The target is bacterial 50S ribosomal protein L33.

Target sequence: MKFYNLKTRSHVEVPDSDMQKKKMVRKTKNGTQTRYALVANHQGSKLFKFVSEADYKAANCKEVS

Starting antibody Fv, each chain numbered sequentially: VH: QVQLVQSGAEVKKPGASVKVSCKASGYDIDGDVIHWVRQAPGQGLEWMGRIFVGSGDTKYAPRLQDRVTMTRDTSTSTVYMELSSLRSEDTAVYYCAREIYGYGAPMDVWGQGTTVTVSS VL: DVVMTQSPLSLPVTLGQPASISCKSSQSLSSDPAANGLNWFQQRPGQSPRRLIYKISNRDSGVPDRFSGSGSGTDFTLKISRVEAEDVGVYYCMQAALGNDTFGQGTRLEIK

In silico complex, binder last:
Amino acid sequence: MKFYNLKTRSHVEVPDSDMQKKKMVRKTKNGTQTRYALVANHQGSKLFKFVSEADYKAANCKEVS
Amino acid sequence: QVQLVQSGAEVKKPGASVKVSCKASGYDIDGDVIHWVRQAPGQGLEWMGRIFVGSGDTKYAPRLQDRVTMTRDTSTSTVYMELSSLRSEDTAVYYCAREIYGYGAPMDVWGQGTTVTVSS
Amino acid sequence: DVVMTQSPLSLPVTLGQPASISCKSSQSLSSDPAANGLNWFQQRPGQSPRRLIYKISNRDSGVPDRFSGSGSGTDFTLKISRVEAEDVGVYYCMQAALGNDTFGQGTRLEIK
Repeated sequence: MKFYNLKTRSHVEVPDSDMQKKKMVRKTKNGTQTRYALVANHQGSKLFKFVSEADYKAANCKEVS
Repeated sequence: QVQLVQSGAEVKKPGASVKVSCKASGYDIDGDVIHWVRQAPGQGLEWMGRIFVGSGDTKYAPRLQDRVTMTRDTSTSTVYMELSSLRSEDTAVYYCAREIYGYGAPMDVWGQGTTVTVSS
Repeated sequence: DVVMTQSPLSLPVTLGQPASISCKSSQSLSSDPAANGLNWFQQRPGQSPRRLIYKISNRDSGVPDRFSGSGSGTDFTLKISRVEAEDVGVYYCMQAALGNDTFGQGTRLEIK
């Protein structure tokens, strides 16, 4: 799966077996908002991929906090 | 309307520290990268570093890495830049600027700037 | 770090005439054709910088079409087809392709 590496500003291929998933919940003026992400450590970099809620639920990987 | 609102002007003595805040409004900052850029009077723009708000990961310009710290508070959608051991040459306007994660195109929205004056 | 060199540093222009600003990088920015991080910013007197162009040639929303960017490798250009009074200010190129982000020295555009 392709992830964005902020250090190189380029996309890298990460094996699905190396992925985890994370909800990012924050308080806003209008209540709470949830962002859904796939996360990976790849060659010493923490990588994030923001996804839809549907894709998050379908992702077969460990959920982390 | 996406805005970055910075804290007010500061006057400091040499050797002190300054901490400038940058608060996002109108959107979710957790997916953003926040850059800090400064401009001394009559001079050009100098990139200081950036923080990925989602992870807290930072990168600093080598000239400043021993004196600059960038942090975030996700509960208030605020990032901070702290510069220590201030010198007169640190007198500048300090800007925060947004990069949407994954676009590779930094600094699409800028804060209003914070003037920091270092004088004895 | 990649050094960005702008020319000219001062650019007096007659209203309605074209303007051209050069930006050269100390290293090629085109290691990946899809990931070209050359950007242009405008700073009007007394204002924060404003992004005009990203990824060499893409205008930001609300930027007039008289602004255009071009270039590749080490050589990049910002053009204004017809300078207007509101275009007065300092223009900066910035690379975001290699290592730390770095700005050019700025080009001051003035109406003569």

All structures and outcomes here come from computation, and none from experiment.

Q: What does heavy-chain p.Asp28Trp do in CDR-H1?

A: The mutant ranks about the same as the starting design, which remains the incumbent. Asp28 forms salt bridges with target Arg26 and Arg35. Tryptophan instead lies against both arginines, Gln33 and Phe50, and the pose shifts, rearranging the CDR-H2 contacts. The added packing may roughly offset the lost charge pairing.

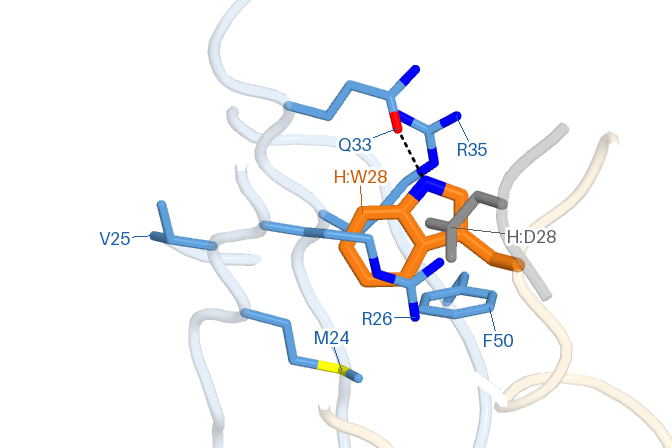
Heavy-chain p.Asp28Trp near target Arg26, Gln33, Arg35 and Phe50, with the old side chain gray, the new one orange and target residues blue. Each close-up shows one of several predicted models, with close polar atoms joined by dashes; the text goes by what most predictions agree on, which may be fewer bonds.

Q: How does heavy-chain p.Gly102Met fare in CDR-H3?

A: It is predicted to destabilize the complex. Gly102 only grazes target Tyr4 and His11, and with methionine the model finds no reliable pose. The loop may need glycine's small size or backbone freedom here.

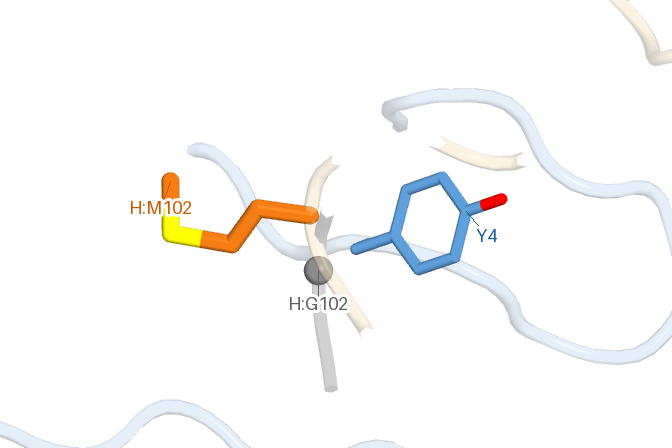
Heavy-chain p.Gly102Met beside target Tyr4.

Q: What follows from heavy-chain p.Val33Tyr in CDR-H1?

A: This mutant is predicted to bind worse. Val33 makes a hydrophobic contact with target Leu6, while the tyrosine version cannot be placed with confidence. A large aromatic ring probably fits poorly where the compact valine sits.

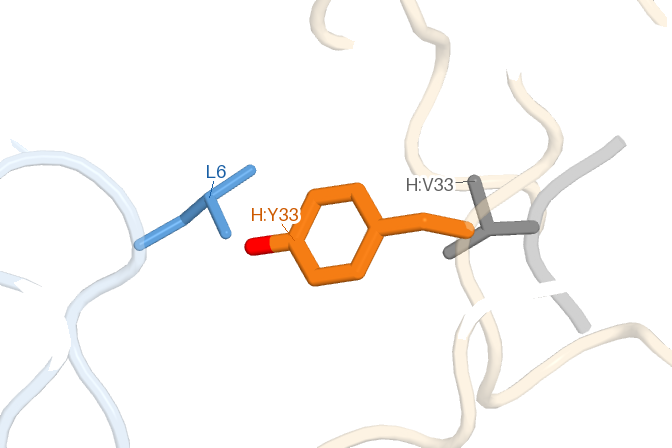
Heavy-chain p.Val33Tyr beside target Leu6.

Q: What happens with heavy-chain p.Gly102Phe in CDR-H3?

A: It ranks worse than the incumbent. Phenylalanine could in principle stack with target Tyr4 or His11, which glycine hardly reaches, but no dependable pose emerges. As with methionine, added bulk is a plausible cause.

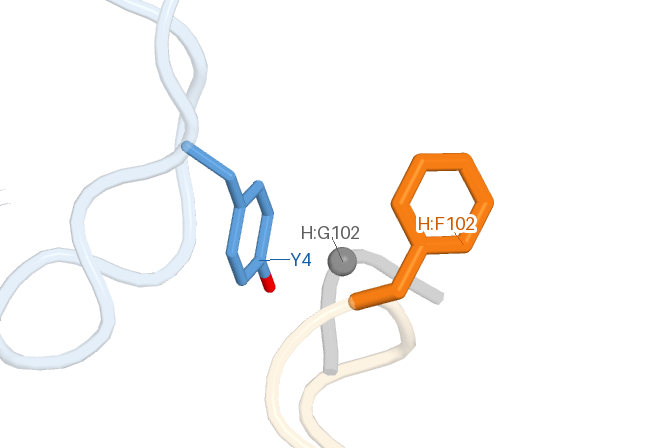
Heavy-chain p.Gly102Phe with target Tyr4.

Q: What is the effect of heavy-chain p.Gly31Ser in CDR-H1?

A: Predicted binding is essentially unchanged, so the incumbent stays. Glycine skims target Arg35 and Phe50, whereas serine rests against Phe50. Meanwhile heavy-chain Phe52 loses contact with target Leu6, and the gain and loss may cancel.

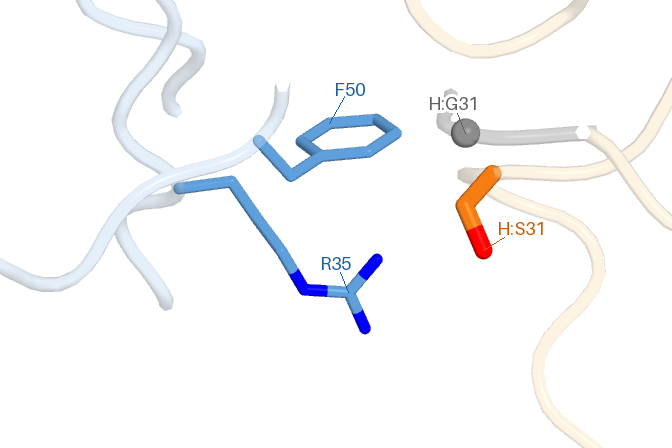
Heavy-chain p.Gly31Ser near target Arg35 and Phe50.

Q: How does heavy-chain p.Pro106Trp in CDR-H3 compare?

A: By the model, this mutant is less likely to bind. Pro106 has only a glancing contact with target Arg9, and tryptophan leaves the pose uncertain. Proline restricts the backbone, so its contribution may lie in shaping the loop.

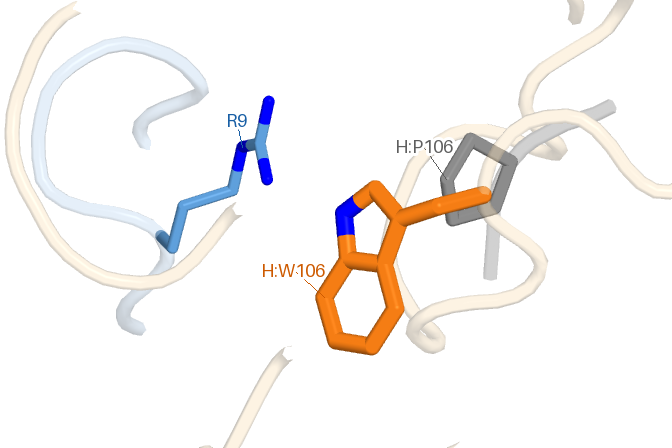
Heavy-chain p.Pro106Trp beside target Arg9.

Q: What does heavy-chain p.Gly102Trp do in CDR-H3?

A: Worse binding is predicted. Glycine's faint contact with target Tyr4 and His11 gives way to a complex the model cannot settle. Methionine, phenylalanine and tryptophan all fare poorly, which suggests either too little room or a backbone shape that favors glycine.

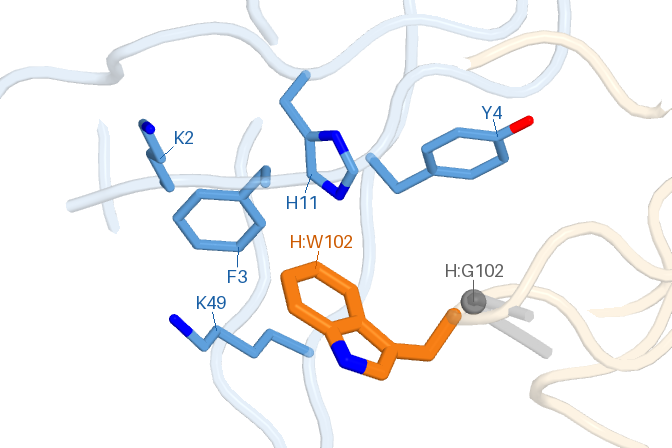
Heavy-chain p.Gly102Trp among target Lys2, Phe3, Tyr4, His11 and Lys49.

Q: What comes of heavy-chain p.Pro106Asp in CDR-H3?

A: The edit is predicted to destabilize the complex. Proline brushes target Arg9, and an aspartate might be expected to pair with that charge, yet no trustworthy pose results. Since residues as different as aspartate and tryptophan both rank worse, losing proline itself is the likelier explanation.

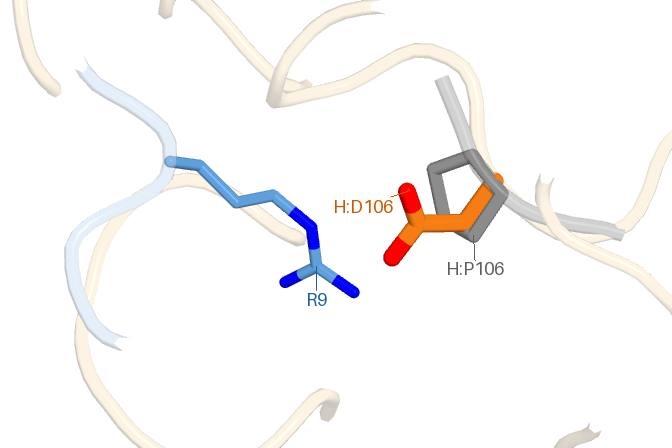
Heavy-chain p.Pro106Asp near target Arg9, with the mutant laid onto the earlier design's pose.

Q: How does light-chain p.Ala97Thr fare in CDR-L3?

A: It ranks about level with the incumbent and is not kept. Alanine has no consistent contact with the target, and threonine only just reaches target Arg9, apparently too little to matter.

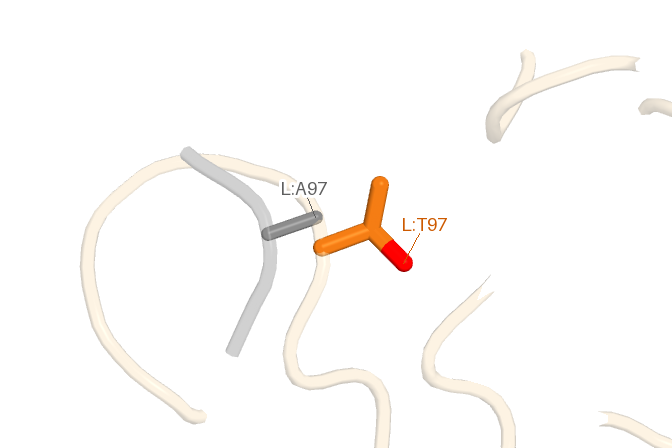
Light-chain p.Ala97Thr, with no target residue close enough to draw.

Q: What happens with heavy-chain p.Ile29Leu in CDR-H1?

A: The mutant is about as likely to bind, by the model, and isoleucine stays. Neither residue steadily engages the target, and the swap preserves both size and hydrophobic character.

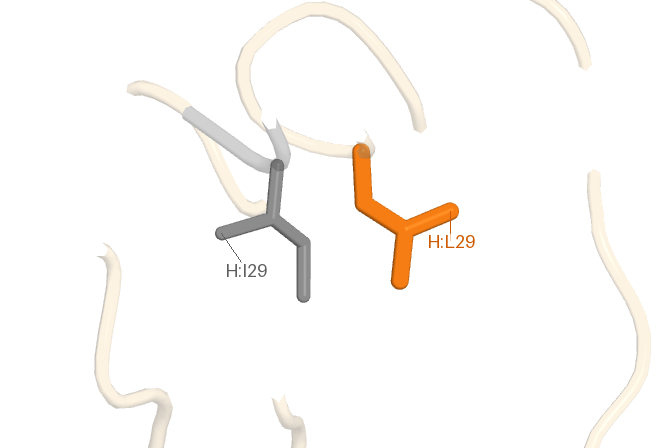
Heavy-chain p.Ile29Leu, with no target residue within drawing range.

Q: What follows from light-chain p.Pro33Gly in CDR-L1?

A: The ranking hardly moves, and the incumbent stands. Glycine allows much more backbone motion than proline, but neither makes a lasting contact with the target in this design.

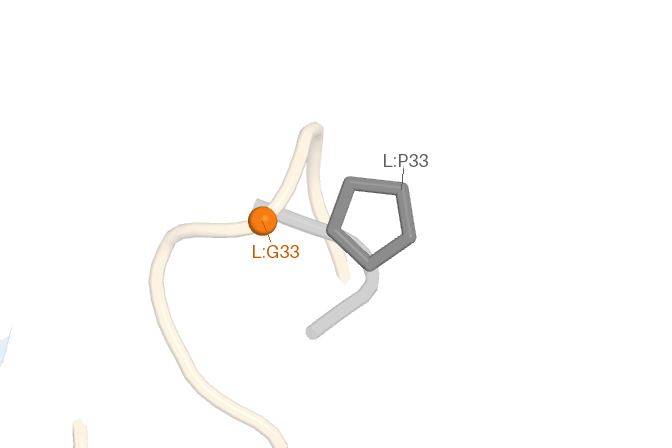
Light-chain p.Pro33Gly, with the old binder laid onto the new pose and no target residue near enough to show.

Q: What is the effect of light-chain p.Ala34Gly in CDR-L1?

A: It is predicted to leave the complex about as stable, so it is not carried forward. There is no steady target contact before or after, and alanine's methyl group seems dispensable in this setting.

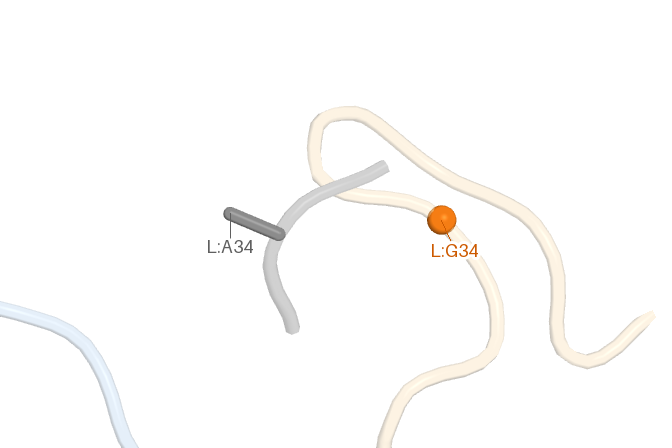
Light-chain p.Ala34Gly, with the old binder overlaid on the new pose and no target residue in range.

Q: How does heavy-chain p.Ser55Leu in CDR-H2 compare?

A: It is predicted to bind better and becomes the incumbent. Serine touches target Phe48; leucine keeps that contact and extends to target Lys46, although heavy-chain Phe52 parts from target Phe50. The larger nonpolar side chain probably suits a surface formed by an aromatic ring and lysine's hydrocarbon stem.

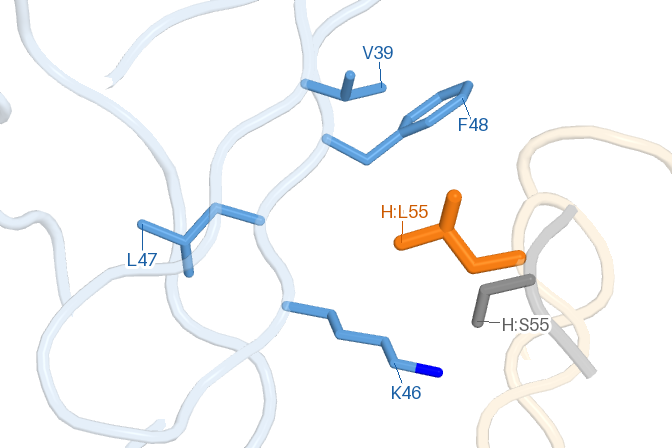
Heavy-chain p.Ser55Leu near target Val39, Lys46, Leu47 and Phe48.

Q: What does light-chain p.Asp101Trp do in CDR-L3?

A: This mutant ranks far worse than the incumbent. Asp101 forms a salt bridge with target Arg9, as does heavy-chain Glu99, and with tryptophan no reliable pose is found. Lost charge pairing is a likely cause, though this edit cannot separate it from added bulk.

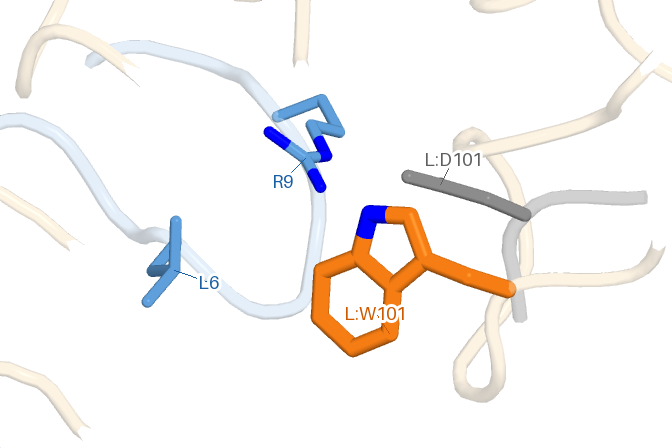
Light-chain p.Asp101Trp with target Leu6 and Arg9.

Q: What comes of heavy-chain p.Arg50Ile in CDR-H2?

A: The model makes binding less likely, so arginine stays. Both side chains lie against target Leu6, but the surroundings change. Heavy-chain Phe52 leaves target Leu6, heavy-chain Leu55 leaves target Lys46, and heavy-chain Gly104 loses its backbone hydrogen bond to target Tyr4. A new salt bridge between heavy-chain Asp57 and target Lys46 apparently does not make up for these losses.

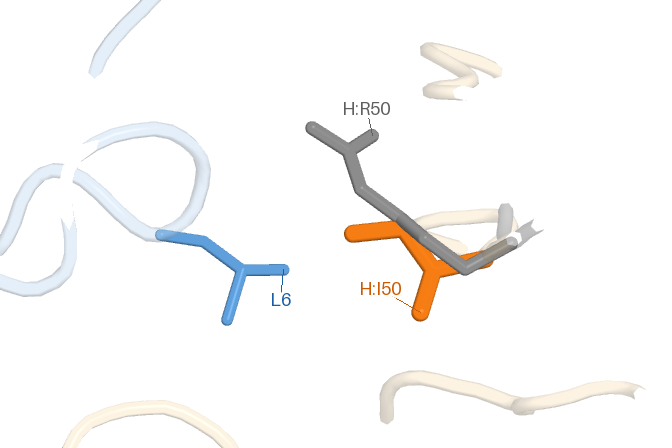
Heavy-chain p.Arg50Ile beside target Leu6.

Q: How does light-chain p.Asp32Ser fare in CDR-L1?

A: It is predicted to stabilize the complex, and joins heavy-chain Leu55 in the new incumbent. Aspartate has no persistent target contact, while serine lightly touches target Thr8 and neighboring light-chain Pro33 now settles against target Ser10. A smaller, uncharged residue may let the loop approach more closely.

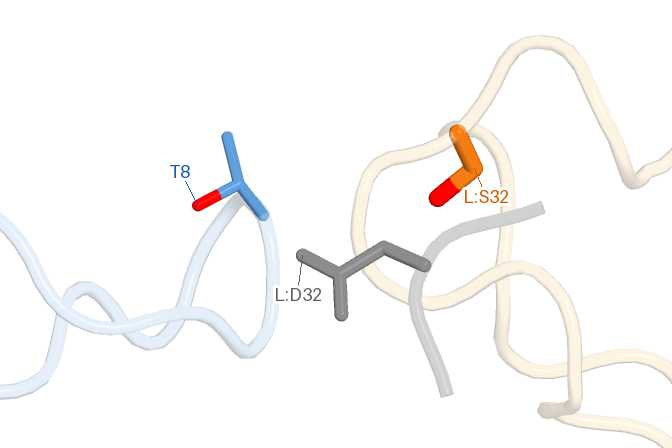
Light-chain p.Asp32Ser near target Thr8, with the old binder laid onto the new pose.

Q: What happens with heavy-chain p.Gly54Pro in CDR-H2?

A: The mutant is predicted to bind far better and takes over as the incumbent. Glycine scarcely meets target Lys22, Met24 and Phe48, whereas proline's ring sits against target Phe48 and Phe50. Heavy-chain Asp30 also gains a backbone hydrogen bond to target Arg35. Proline plausibly covers the aromatic patch while stiffening the loop.

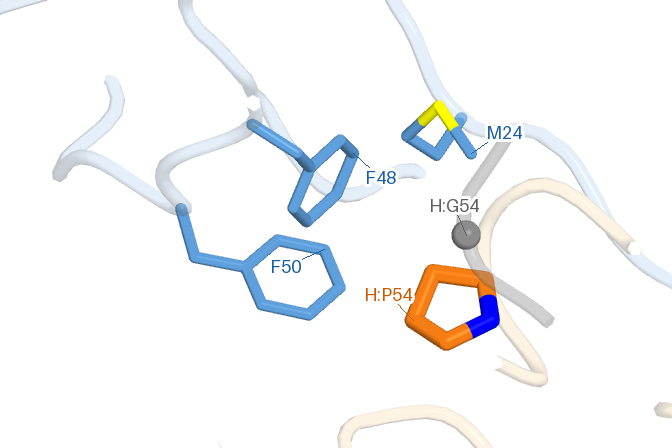
Heavy-chain p.Gly54Pro near target Met24, Phe48 and Phe50.

Q: Which design ranks best overall?

A: It combines heavy-chain p.Gly54Pro and p.Ser55Leu with light-chain p.Asp32Ser. It ranks far better than the start, and its interface is predicted with moderate confidence.

Its sequence: VH: QVQLVQSGAEVKKPGASVKVSCKASGYDIDGDVIHWVRQAPGQGLEWMGRIFVPLGDTKYAPRLQDRVTMTRDTSTSTVYMELSSLRSEDTAVYYCAREIYGYGAPMDVWGQGTTVTVSS VL: DVVMTQSPLSLPVTLGQPASISCKSSQSLSSSPAANGLNWFQQRPGQSPRRLIYKISNRDSGVPDRFSGSGSGTDFTLKISRVEAEDVGVYYCMQAALGNDTFGQGTRLEIK

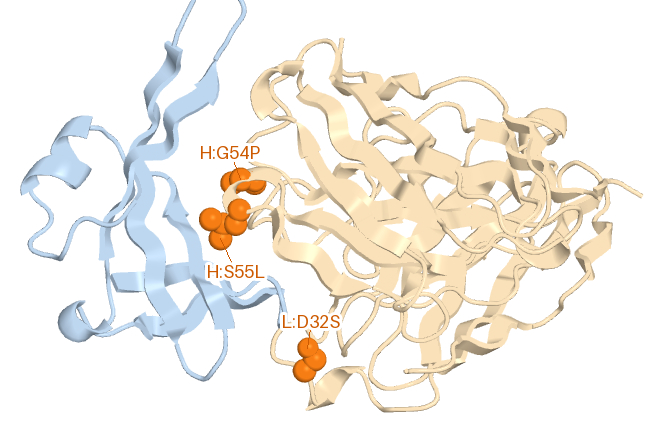
The whole final complex, with the target pale blue, the binder pale orange and side chains that differ from the start as orange spheres.

Q: What does this target want from a binder?

A: The predictions favor nonpolar cover for the target strand carrying Lys46, Phe48 and Phe50, supplied by heavy-chain Pro54 and Leu55 alongside Phe52. Target Leu6 is met by heavy-chain Val33, Arg50 and Phe52. Target Tyr4 receives aromatic packing and a hydrogen bond from heavy-chain Tyr101, plus a hydrogen bond from the backbone of heavy-chain Gly104.

The modelled interface also pairs the target's positive charges with acidic side chains. Target Arg9 takes heavy-chain Glu99 and light-chain Asp101, with a backbone hydrogen bond from light-chain Ala96. Target Lys46 takes heavy-chain Asp57, and target Arg26 and Arg35 take heavy-chain Asp28 and Asp30, although tryptophan at 28 ranks similarly in the starting design. Near target Thr8, small neutral serine is favored over aspartate at light-chain position 32.

The predictions disfavor bulky replacements for heavy-chain Val33 and Gly102, and the tested substitutions of heavy-chain Arg50, heavy-chain Pro106 and above all light-chain Asp101. They also favor judging each sparse contact in its setting: heavy-chain Gly54 accepts a ring against the target's phenylalanines, while heavy-chain Gly102 and Pro106 rank best unchanged.